Side-chain changes in a minibinder for a bacterial ketosteroid isomerase-like protein

Target sequence: MTSEQSRDLVRRAWRSFSSRDADTIAAFFTADAEWLAPAGNATATALGGPSHMVGRDAITRFLAVDFHRLFVADVSLDFRGFYADGDVVVVEETMTATPAGGGSYRNDYCFVFELRDGRIHRVREYLDTAAGHRMLGGSAPAQPVTRERSGPPPRPAAPA

Starting binder, 64 residues: MKFTEEQKEALKQIEKIIEKILGGNYSPEEKIRLLDEIEKIAEEYGIENLHEAIFILVRAYKKR

Predicted starting complex, target first:
């Protein structure tokens, strides 16, 4: 894909995450897509799931459902930029939200998207993990989404 | 939160499209085109923080 096409694809994908519509979200990912977030990050810890999600079903479930169990209100995304080079897109964003345990959450993120066949194949997520643990430490999700996340990991802390 | 009357009407249009995405029997590709339509409306009427607006409208839809 051209850099412009790749950037537009990733921008549309981020918009679909806000819809909470699992079918629409899933359409942006390859079947074997992976999402890699820092090991032991606060969101994965709070939700009791892995930081490395494998497969479209796991990623979609987290983006459509699990994320909202932890970030229950006032979710705001401030995109600082989308930077593309061929099939690679880098996204910088700040997320603020109200987590399930109360208080406020704010973190700065960098995501590296790798596209394949017009879909997202890999996401590498980078964030301030110390800040995440300070703000989410001891937070419990409003309700568990599922106990059976074997195979498909939960989504990374992309909004977290 | 301090929206003009035109922006309020644009948000009503966006809300109807969200209802189609969440409640309709559209294909994923059709739902993606509906999301593109939301973006065009937001750009035309100067709706900032579109992702926030979508989160709010989806939450309101699920409350009924």
């Amino acid at each position: 894909m051209t850099s412009e096409q790749s950037r537009d694809l990733v921008r549309r994908a981020w918009r679909s995450f806000s819809s909470r519509d699992a079918d629409t979200i899933a359409a942006f990912f390859t079947a074997d897509a992976e999402w890699l977030a820092p090991a032991g990050n606060a969101t994965a810890t709070a939700l009791g799931g892995p930081s490395h999600m494998v497969g479209r079903d796991a990623i979609t479930r987290f983006l459509a459902v699990d994320f909202h169990r932890l970030f229950v209100a006032d979710v705001s995304l401030d995109f600082r930029g989308f930077y593309a080079d061929g099939d690679v897109v880098v996204v910088e964003e700040t997320m603020t939200a109200t987590p399930a345990g109360g208080g406020s959450y704010r973190n700065d993120y960098c995501f590296v998207f790798e596209l394949r066949d017009g879909r997202i194949h890999r996401v590498r997520e980078y964030l301030d993990t110390a800040a995440g643990h300070r703000m989410l430490g001891g937070s419990a999700p409003a309700q568990p989404v599922t106990r059976e996340r074997s195979g498909p990991p939960p989504r990374p802390a992309a909004p977290a | 939160m301090k929206f003009t009357e035109e922006q309020k009407e644009a948000l009503k249009q966006i809300e109807k499209i969200i209802e189609k995405i969440l409640g309709g029997n559209y294909s994923p590709e059709e739902k993606i085109r509906l999301l593109d339509e939301i973006e065009k409306i937001a750009e035309e009427y100067g709706i900032e923080n579109l992702h926030e607006a979508i989160f709010i409208l989806v939450r309101a839809y699920k409350k009924r």

The site on the target includes a helical stretch from Arg12 to Ser19, a loop carrying Arg20 and Asp21, and helical residues from Asp23 to Phe28. Phe67, His68, Val75 and the strand residues Ser76, Leu77 and Phe79 form another part. The binder faces this surface mainly with its second and third helices.

All structures and binding effects here are computed rather than measured, and they may be mistaken. Each round makes one change to the incumbent, the best design so far, and the change is dropped unless the variant takes its place.

Round 1. What does p.Glu39Trp do in the binder's second helix? Prediction: The variant is far less likely to bind, by the model. Glu39 lies against target Arg15 and forms a salt bridge with it, whereas the tryptophan variant has no reliable placement. A bulky, neutral ring probably cannot replace that charge pairing.

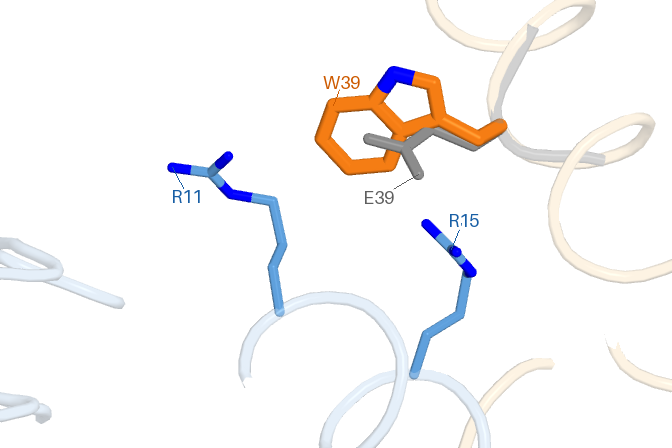
Close-up of p.Glu39Trp overlaid near target Arg11 and Arg15, with the old side chain gray, the new one orange and target residues blue. These views use one predicted model apiece and draw its polar contacts as dashes; only those that persist from model to model count as bonds in the text.

Round 2. How does p.Glu52Lys fare in the third helix? Prediction: The model makes binding much less likely. Glu52 rests on target Ser76 and hydrogen-bonds to it; with lysine, no dependable complex emerges. This edge of the site may prefer a carboxylate, which accepts hydrogen bonds, to a positive amine.

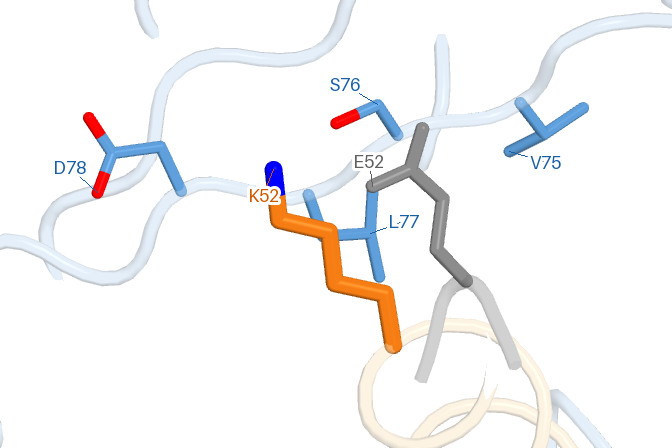
Overlay of p.Glu52Lys near target Val75, Ser76, Leu77 and Asp78.

Round 3. What follows from p.Ile32Thr in the second helix? Prediction: This design is less likely to bind, by the model. Ile32 sits against target Phe28. The threonine variant docks differently, with Thr32 hydrogen-bonding to target Glu114 and making a backbone hydrogen bond with Arg124. A smaller, polar side chain plausibly holds the aromatic patch less well.

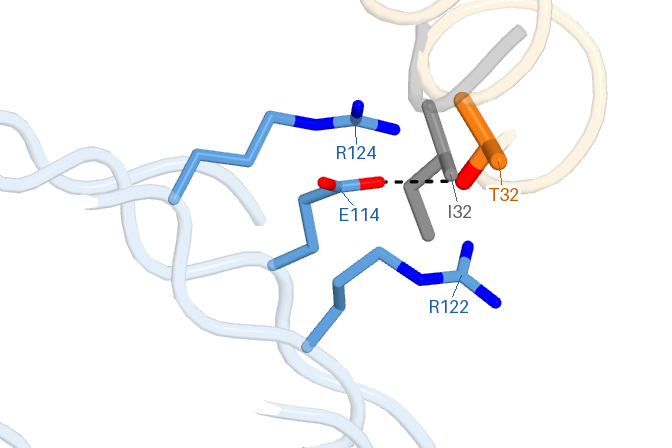
Overlay of p.Ile32Thr near target Glu114, Arg122 and Arg124.

Round 4. What is the effect of p.Leu22Lys in the first helix? Prediction: Modelled binding becomes far less likely. Leu22 only grazes target Ser19 and Asp21, yet the lysine variant cannot be placed with confidence. Such light contacts do not explain a loss this large.

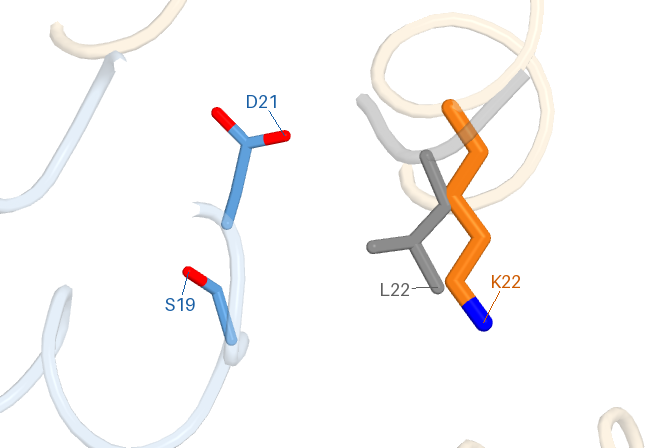
Overlay of p.Leu22Lys near target Ser19 and Asp21.

Round 5. Where does p.Lys31Asn, in the second helix, leave the design? Prediction: It is much less likely to bind, by the model. Lys31 lies along target Asp21 and Thr24 and forms a salt bridge with Asp21. Asparagine yields no trustworthy pose, presumably because it has neither the reach nor the charge for that pairing.

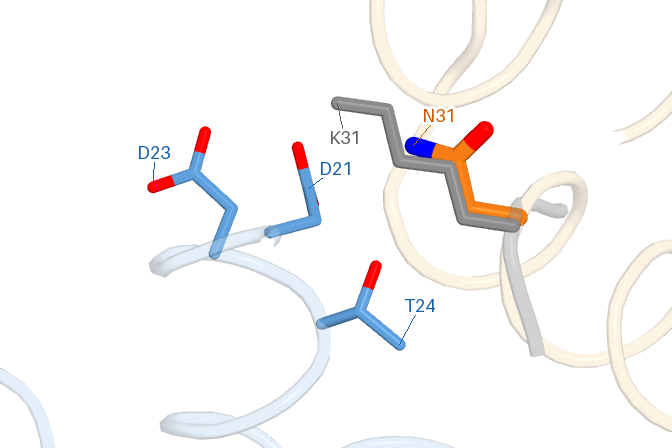
Overlay of p.Lys31Asn near target Asp21, Asp23 and Thr24.

Round 6. How does p.Glu52Trp compare with the incumbent? Prediction: The computed chance of binding drops steeply. The complex becomes uncertain once the glutamate that hydrogen-bonds to target Ser76 is gone. Lysine and tryptophan differ greatly, so their shared outcome suggests that losing the carboxylate matters.

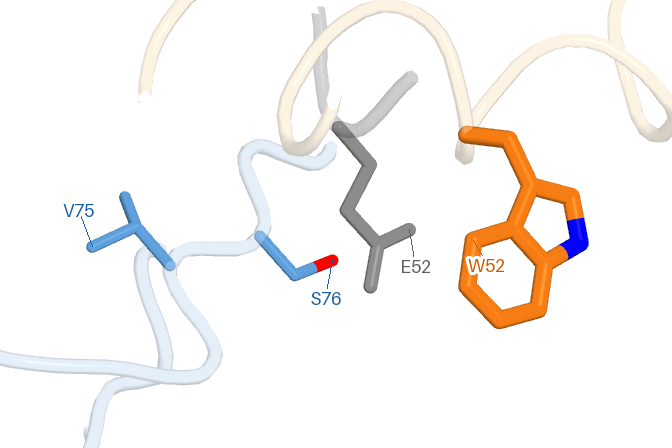
Overlay of p.Glu52Trp near target Val75 and Ser76.

Round 7. What happens with p.His51Ser in the third helix? Prediction: By the model, the variant is far less likely to bind. The His51 ring nestles against target Leu77 and Phe79, while the serine design finds no convincing position. Serine is probably too small to cover these hydrophobic strand residues.

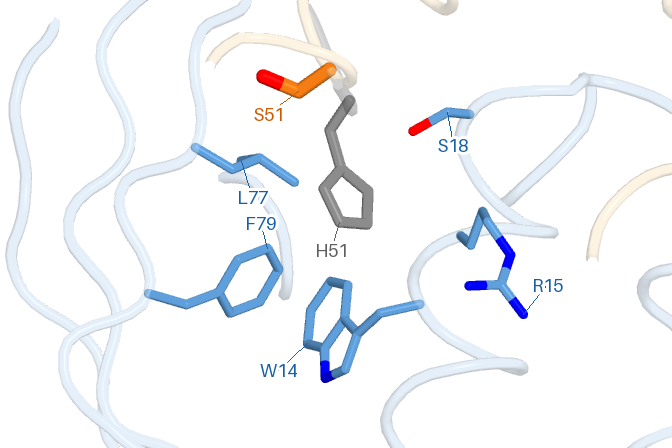
Overlay of p.His51Ser near target Trp14, Arg15, Ser18, Leu77 and Phe79.

Round 8. What does p.Phe55Met do in the third helix? Prediction: Binding is much less likely in the model. Phe55 fits among target Ser18, Phe67, His68 and Val75. Methionine is also hydrophobic, but it leaves the docking unresolved, which suggests that this spot needs the flat, rigid shape of a ring.

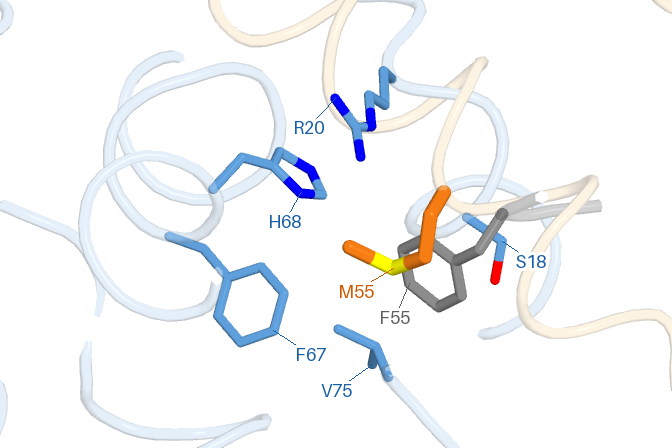
Overlay of p.Phe55Met near target Ser18, Phe67, His68 and Val75.

Round 9. How does p.Asp36Glu fare in the second helix? Prediction: The model finds this variant far less likely to bind. Asp36 forms a salt bridge with target Arg15. Glutamate keeps the charge and adds a methylene group, yet gives no reliable complex. The pairing may depend on exactly where the carboxylate sits.

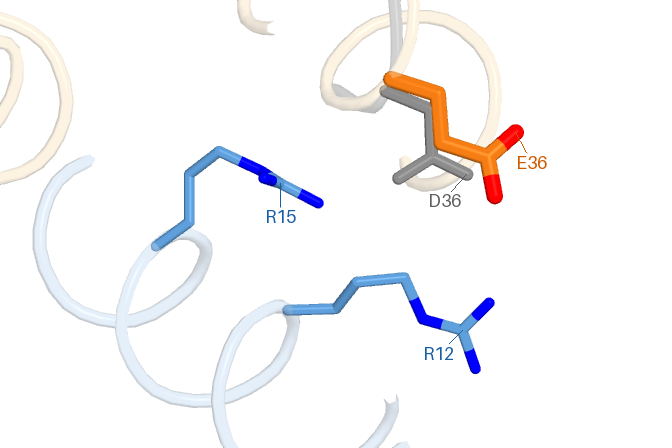
Overlay of p.Asp36Glu near target Arg12 and Arg15.

Round 10. What follows from p.Phe55Tyr in the third helix? Prediction: The variant is far more likely to bind, by the model, and becomes the incumbent. Tyr55 keeps the ring's contacts with target Ser18, His68 and Val75, though not Phe67. Elsewhere, binder Lys31 gains a salt bridge to target Asp23, and binder Ile32 and Leu35 both settle against target Thr24. A ring with a polar tip may suit this partly polar patch and seat the second helix better, although no hydrogen bond from the hydroxyl is seen.

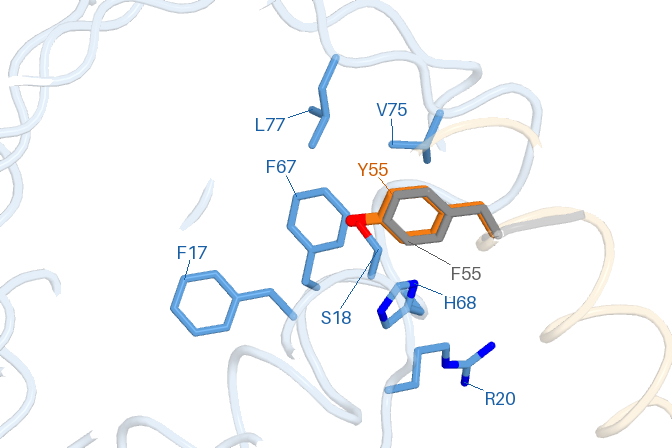
Close-up of p.Phe55Tyr with target Ser18, Phe67, His68, Val75 and Leu77.

Round 11. With Tyr55 in place, what does p.Glu52Lys do? Prediction: Binding is far less likely than for the incumbent, by the model. Glu52 now simply rests on target Ser76, whereas the variant adopts another pose, with Lys52 against target Asp85 and Val88. Since the incumbent lacks the Ser76 hydrogen bond, that bond alone cannot explain the preference for glutamate; its charge may contribute.

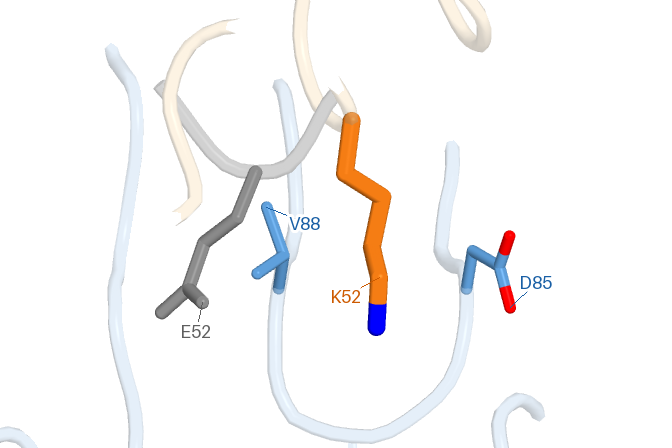
Overlay of p.Glu52Lys near target Asp85 and Val88.

Round 12. What is the effect of p.Ile32Val in the second helix? Prediction: The modelled likelihood of binding falls sharply. Ile32 touches target Thr24 and Phe28, but Val32 reaches only Phe28. Binder Asp36 loses its salt bridge to Arg15, and binder Glu52 leaves Ser76. New contacts from binder Leu50 and His51 to Arg15, and from binder Arg59 to the Val72 backbone, do not compensate. Taken with threonine, this suggests that isoleucine's full length helps set the helix in place.

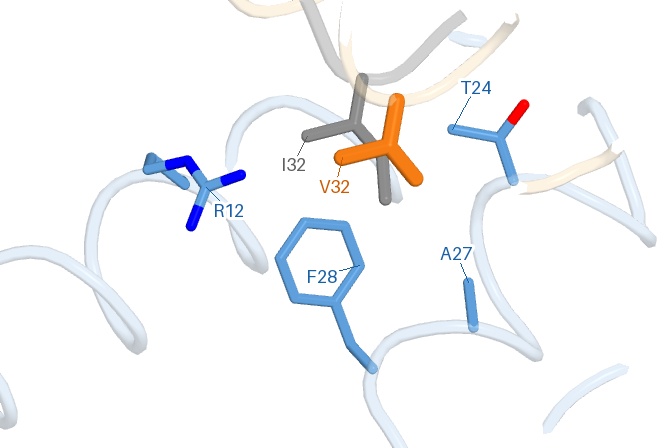
Close-up of p.Ile32Val with target Arg12, Thr24, Ala27 and Phe28.

Round 13. How does p.Pro28Leu fare in the second helix? Prediction: It leaves the design much less likely to bind, by the model. Binder Pro28 sits against target Asp23, and leucine gives no dependable docking. Proline's compact ring, or its restraint on the backbone, may be what this position needs.

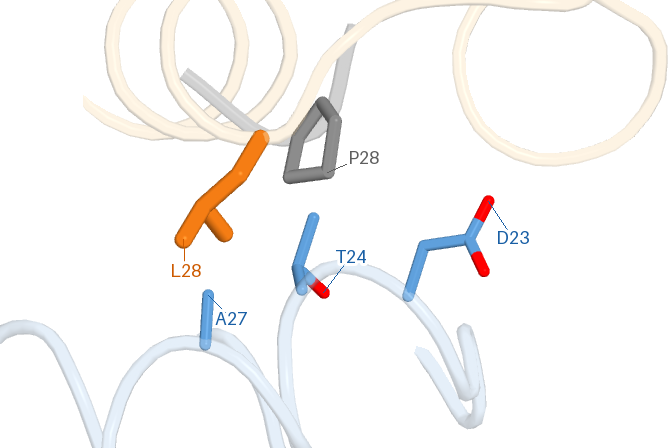
Overlay of p.Pro28Leu near target Asp23, Thr24 and Ala27.

Round 14. What happens with p.Leu35Phe in the second helix? Prediction: The model makes binding far less likely. Leu35 tucks against target Ser16 and Thr24 and has a backbone hydrogen bond with Arg15. The phenylalanine variant's placement is uncertain, perhaps because the wider ring crowds the space between these target helices.

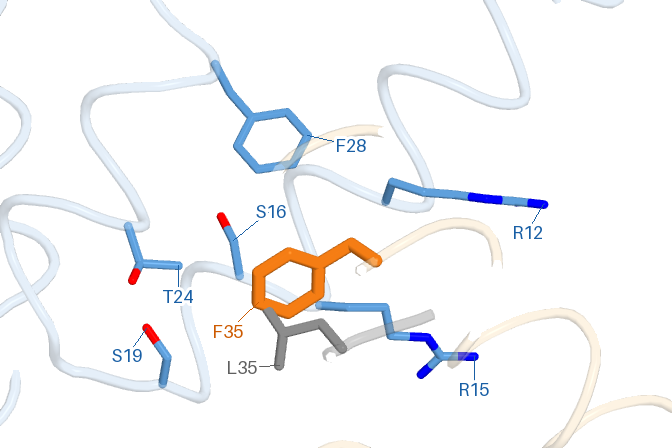
Close-up of p.Leu35Phe with target Arg15, Ser16, Ser19, Thr24 and Phe28.

Round 15. How does p.Leu35Arg compare with the incumbent? Prediction: This variant is much less likely to bind, by the model. Leucine's fit against target Ser16 and Thr24 gives way to an unresolved complex. Like phenylalanine, arginine is probably too large, and it also brings positive charge close to target Arg15.

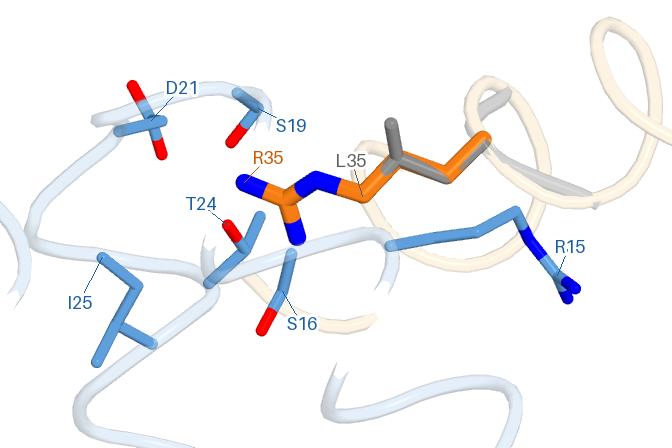
Overlay of p.Leu35Arg near target Arg15, Ser16, Asp21 and Thr24.

Round 16. What does p.Arg59Glu do in the third helix? Prediction: Binding is more likely, by the model, so this design, which retains Tyr55, becomes the incumbent. Arg59 only brushes target Val72 and Ala73, and Glu59 only brushes Val72, but binder Tyr55 gains contact with target Leu77. Negative charge may suit a site bearing several arginines, though the contacts at position 59 do not themselves explain the gain.

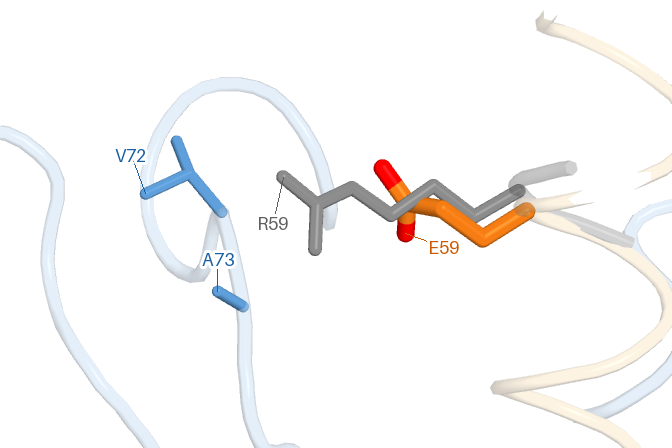
Close-up of p.Arg59Glu with target Val72 and Ala73.

Round 17. What follows from p.Lys31Ala in the second helix? Prediction: The computed prospect of binding falls a long way. Lys31 now forms salt bridges with target Asp21 and Asp23 and lies along Thr24. Alanine, like asparagine, produces no convincing pose, which points to a need for a long, positive side chain.

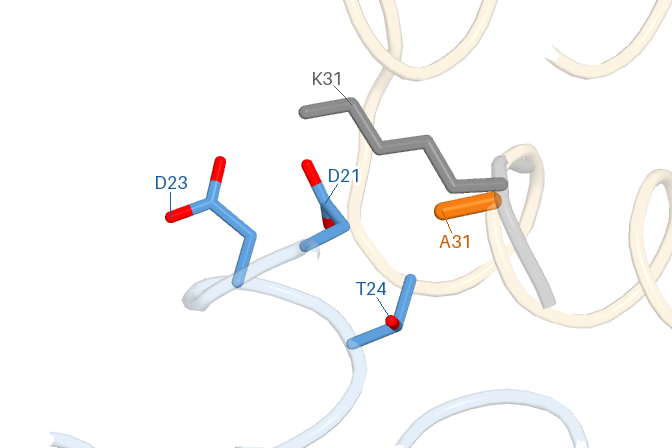
Overlay of p.Lys31Ala near target Asp21, Asp23 and Thr24.

Round 18. Where does p.Val58Ser, in the third helix, leave the design? Prediction: By the model, it is far less likely to bind. Val58 presses against target Ser19 and Arg20. Ser58 still touches Ser19 and hydrogen-bonds to its backbone, but no longer meets Arg20. Binder Tyr55 loses Ser18 and Leu77, and binder Lys31 stops resting against Asp21. The new hydrogen bond seems a poor trade for valine's nonpolar bulk.

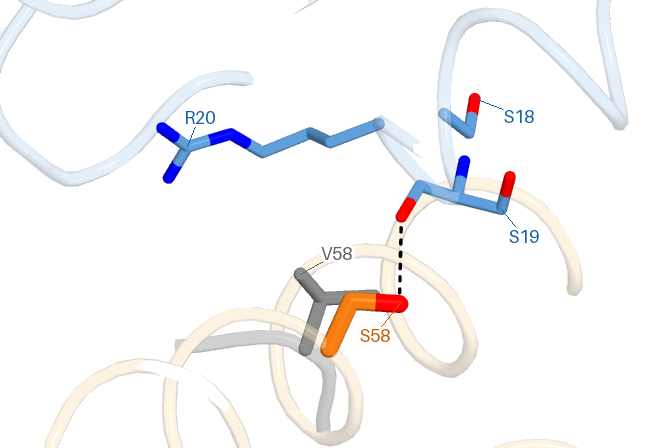
Close-up of p.Val58Ser with target Ser18, Ser19 and Arg20.

Round 19. How does p.Pro28His fare in the second helix? Prediction: The variant is much less likely to bind, by the model. Replacing the proline that meets target Asp23 again leaves no reliable complex. Nonpolar leucine and polar histidine share this outcome, so size or backbone shape probably matters more than polarity.

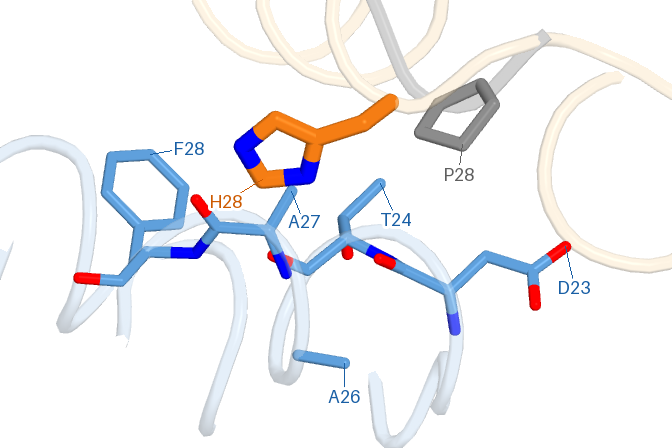
Overlay of p.Pro28His near target Asp23, Thr24, Ala27 and Phe28.

The best design overall carries p.Phe55Tyr + p.Arg59Glu. The model places it confidently and finds it far more likely to bind than the starting design.

Final binder: MKFTEEQKEALKQIEKIIEKILGGNYSPEEKIRLLDEIEKIAEEYGIENLHEAIYILVEAYKKR

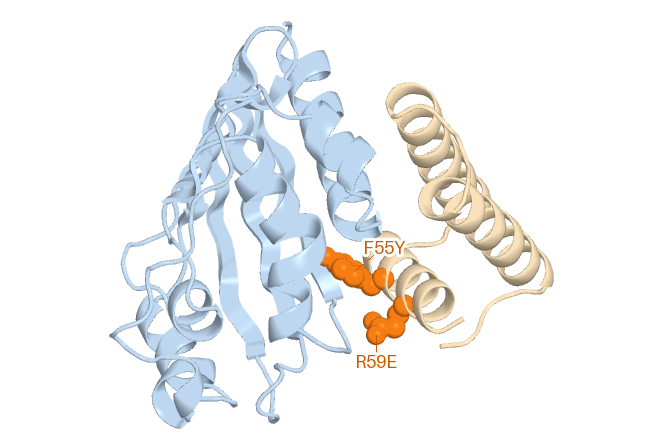
The whole final complex, with the target pale blue, the binder pale orange and the changed side chains, Tyr55 and Glu59, as orange spheres.

On the binder's second helix, the predictions favor matched charges around closely fitted hydrophobic residues. Lys31 pairs with target Asp21 and Asp23, Asp36 with Arg12 and Arg15, and Glu39 with Arg15. Among them, compact Pro28 meets target Asp23, Ile32 covers Thr24 and Phe28, and Leu35 fits against Arg15, Ser16 and Thr24.

On the third helix, they favor rings and nonpolar bulk. Binder His51 contacts target Trp14, Arg15, Leu77 and Phe79 and hydrogen-bonds to Ser18. Tyrosine is the best residue tried at 55, against target Ser18, His68, Val75 and Leu77, while Val58 covers Ser19 and Arg20. At the margins, the model prefers glutamate at 52 and 59 and leucine at 22, for less clear reasons.

The predictions argue against removing the charges at 31 or 39, shrinking 32, 51 or 58, enlarging 28 or 35, and giving up the ring at 55. Even conservative swaps, such as glutamate at 36 or valine at 32, are strongly disfavored, so this target appears to want the right side-chain length as well as the right chemistry.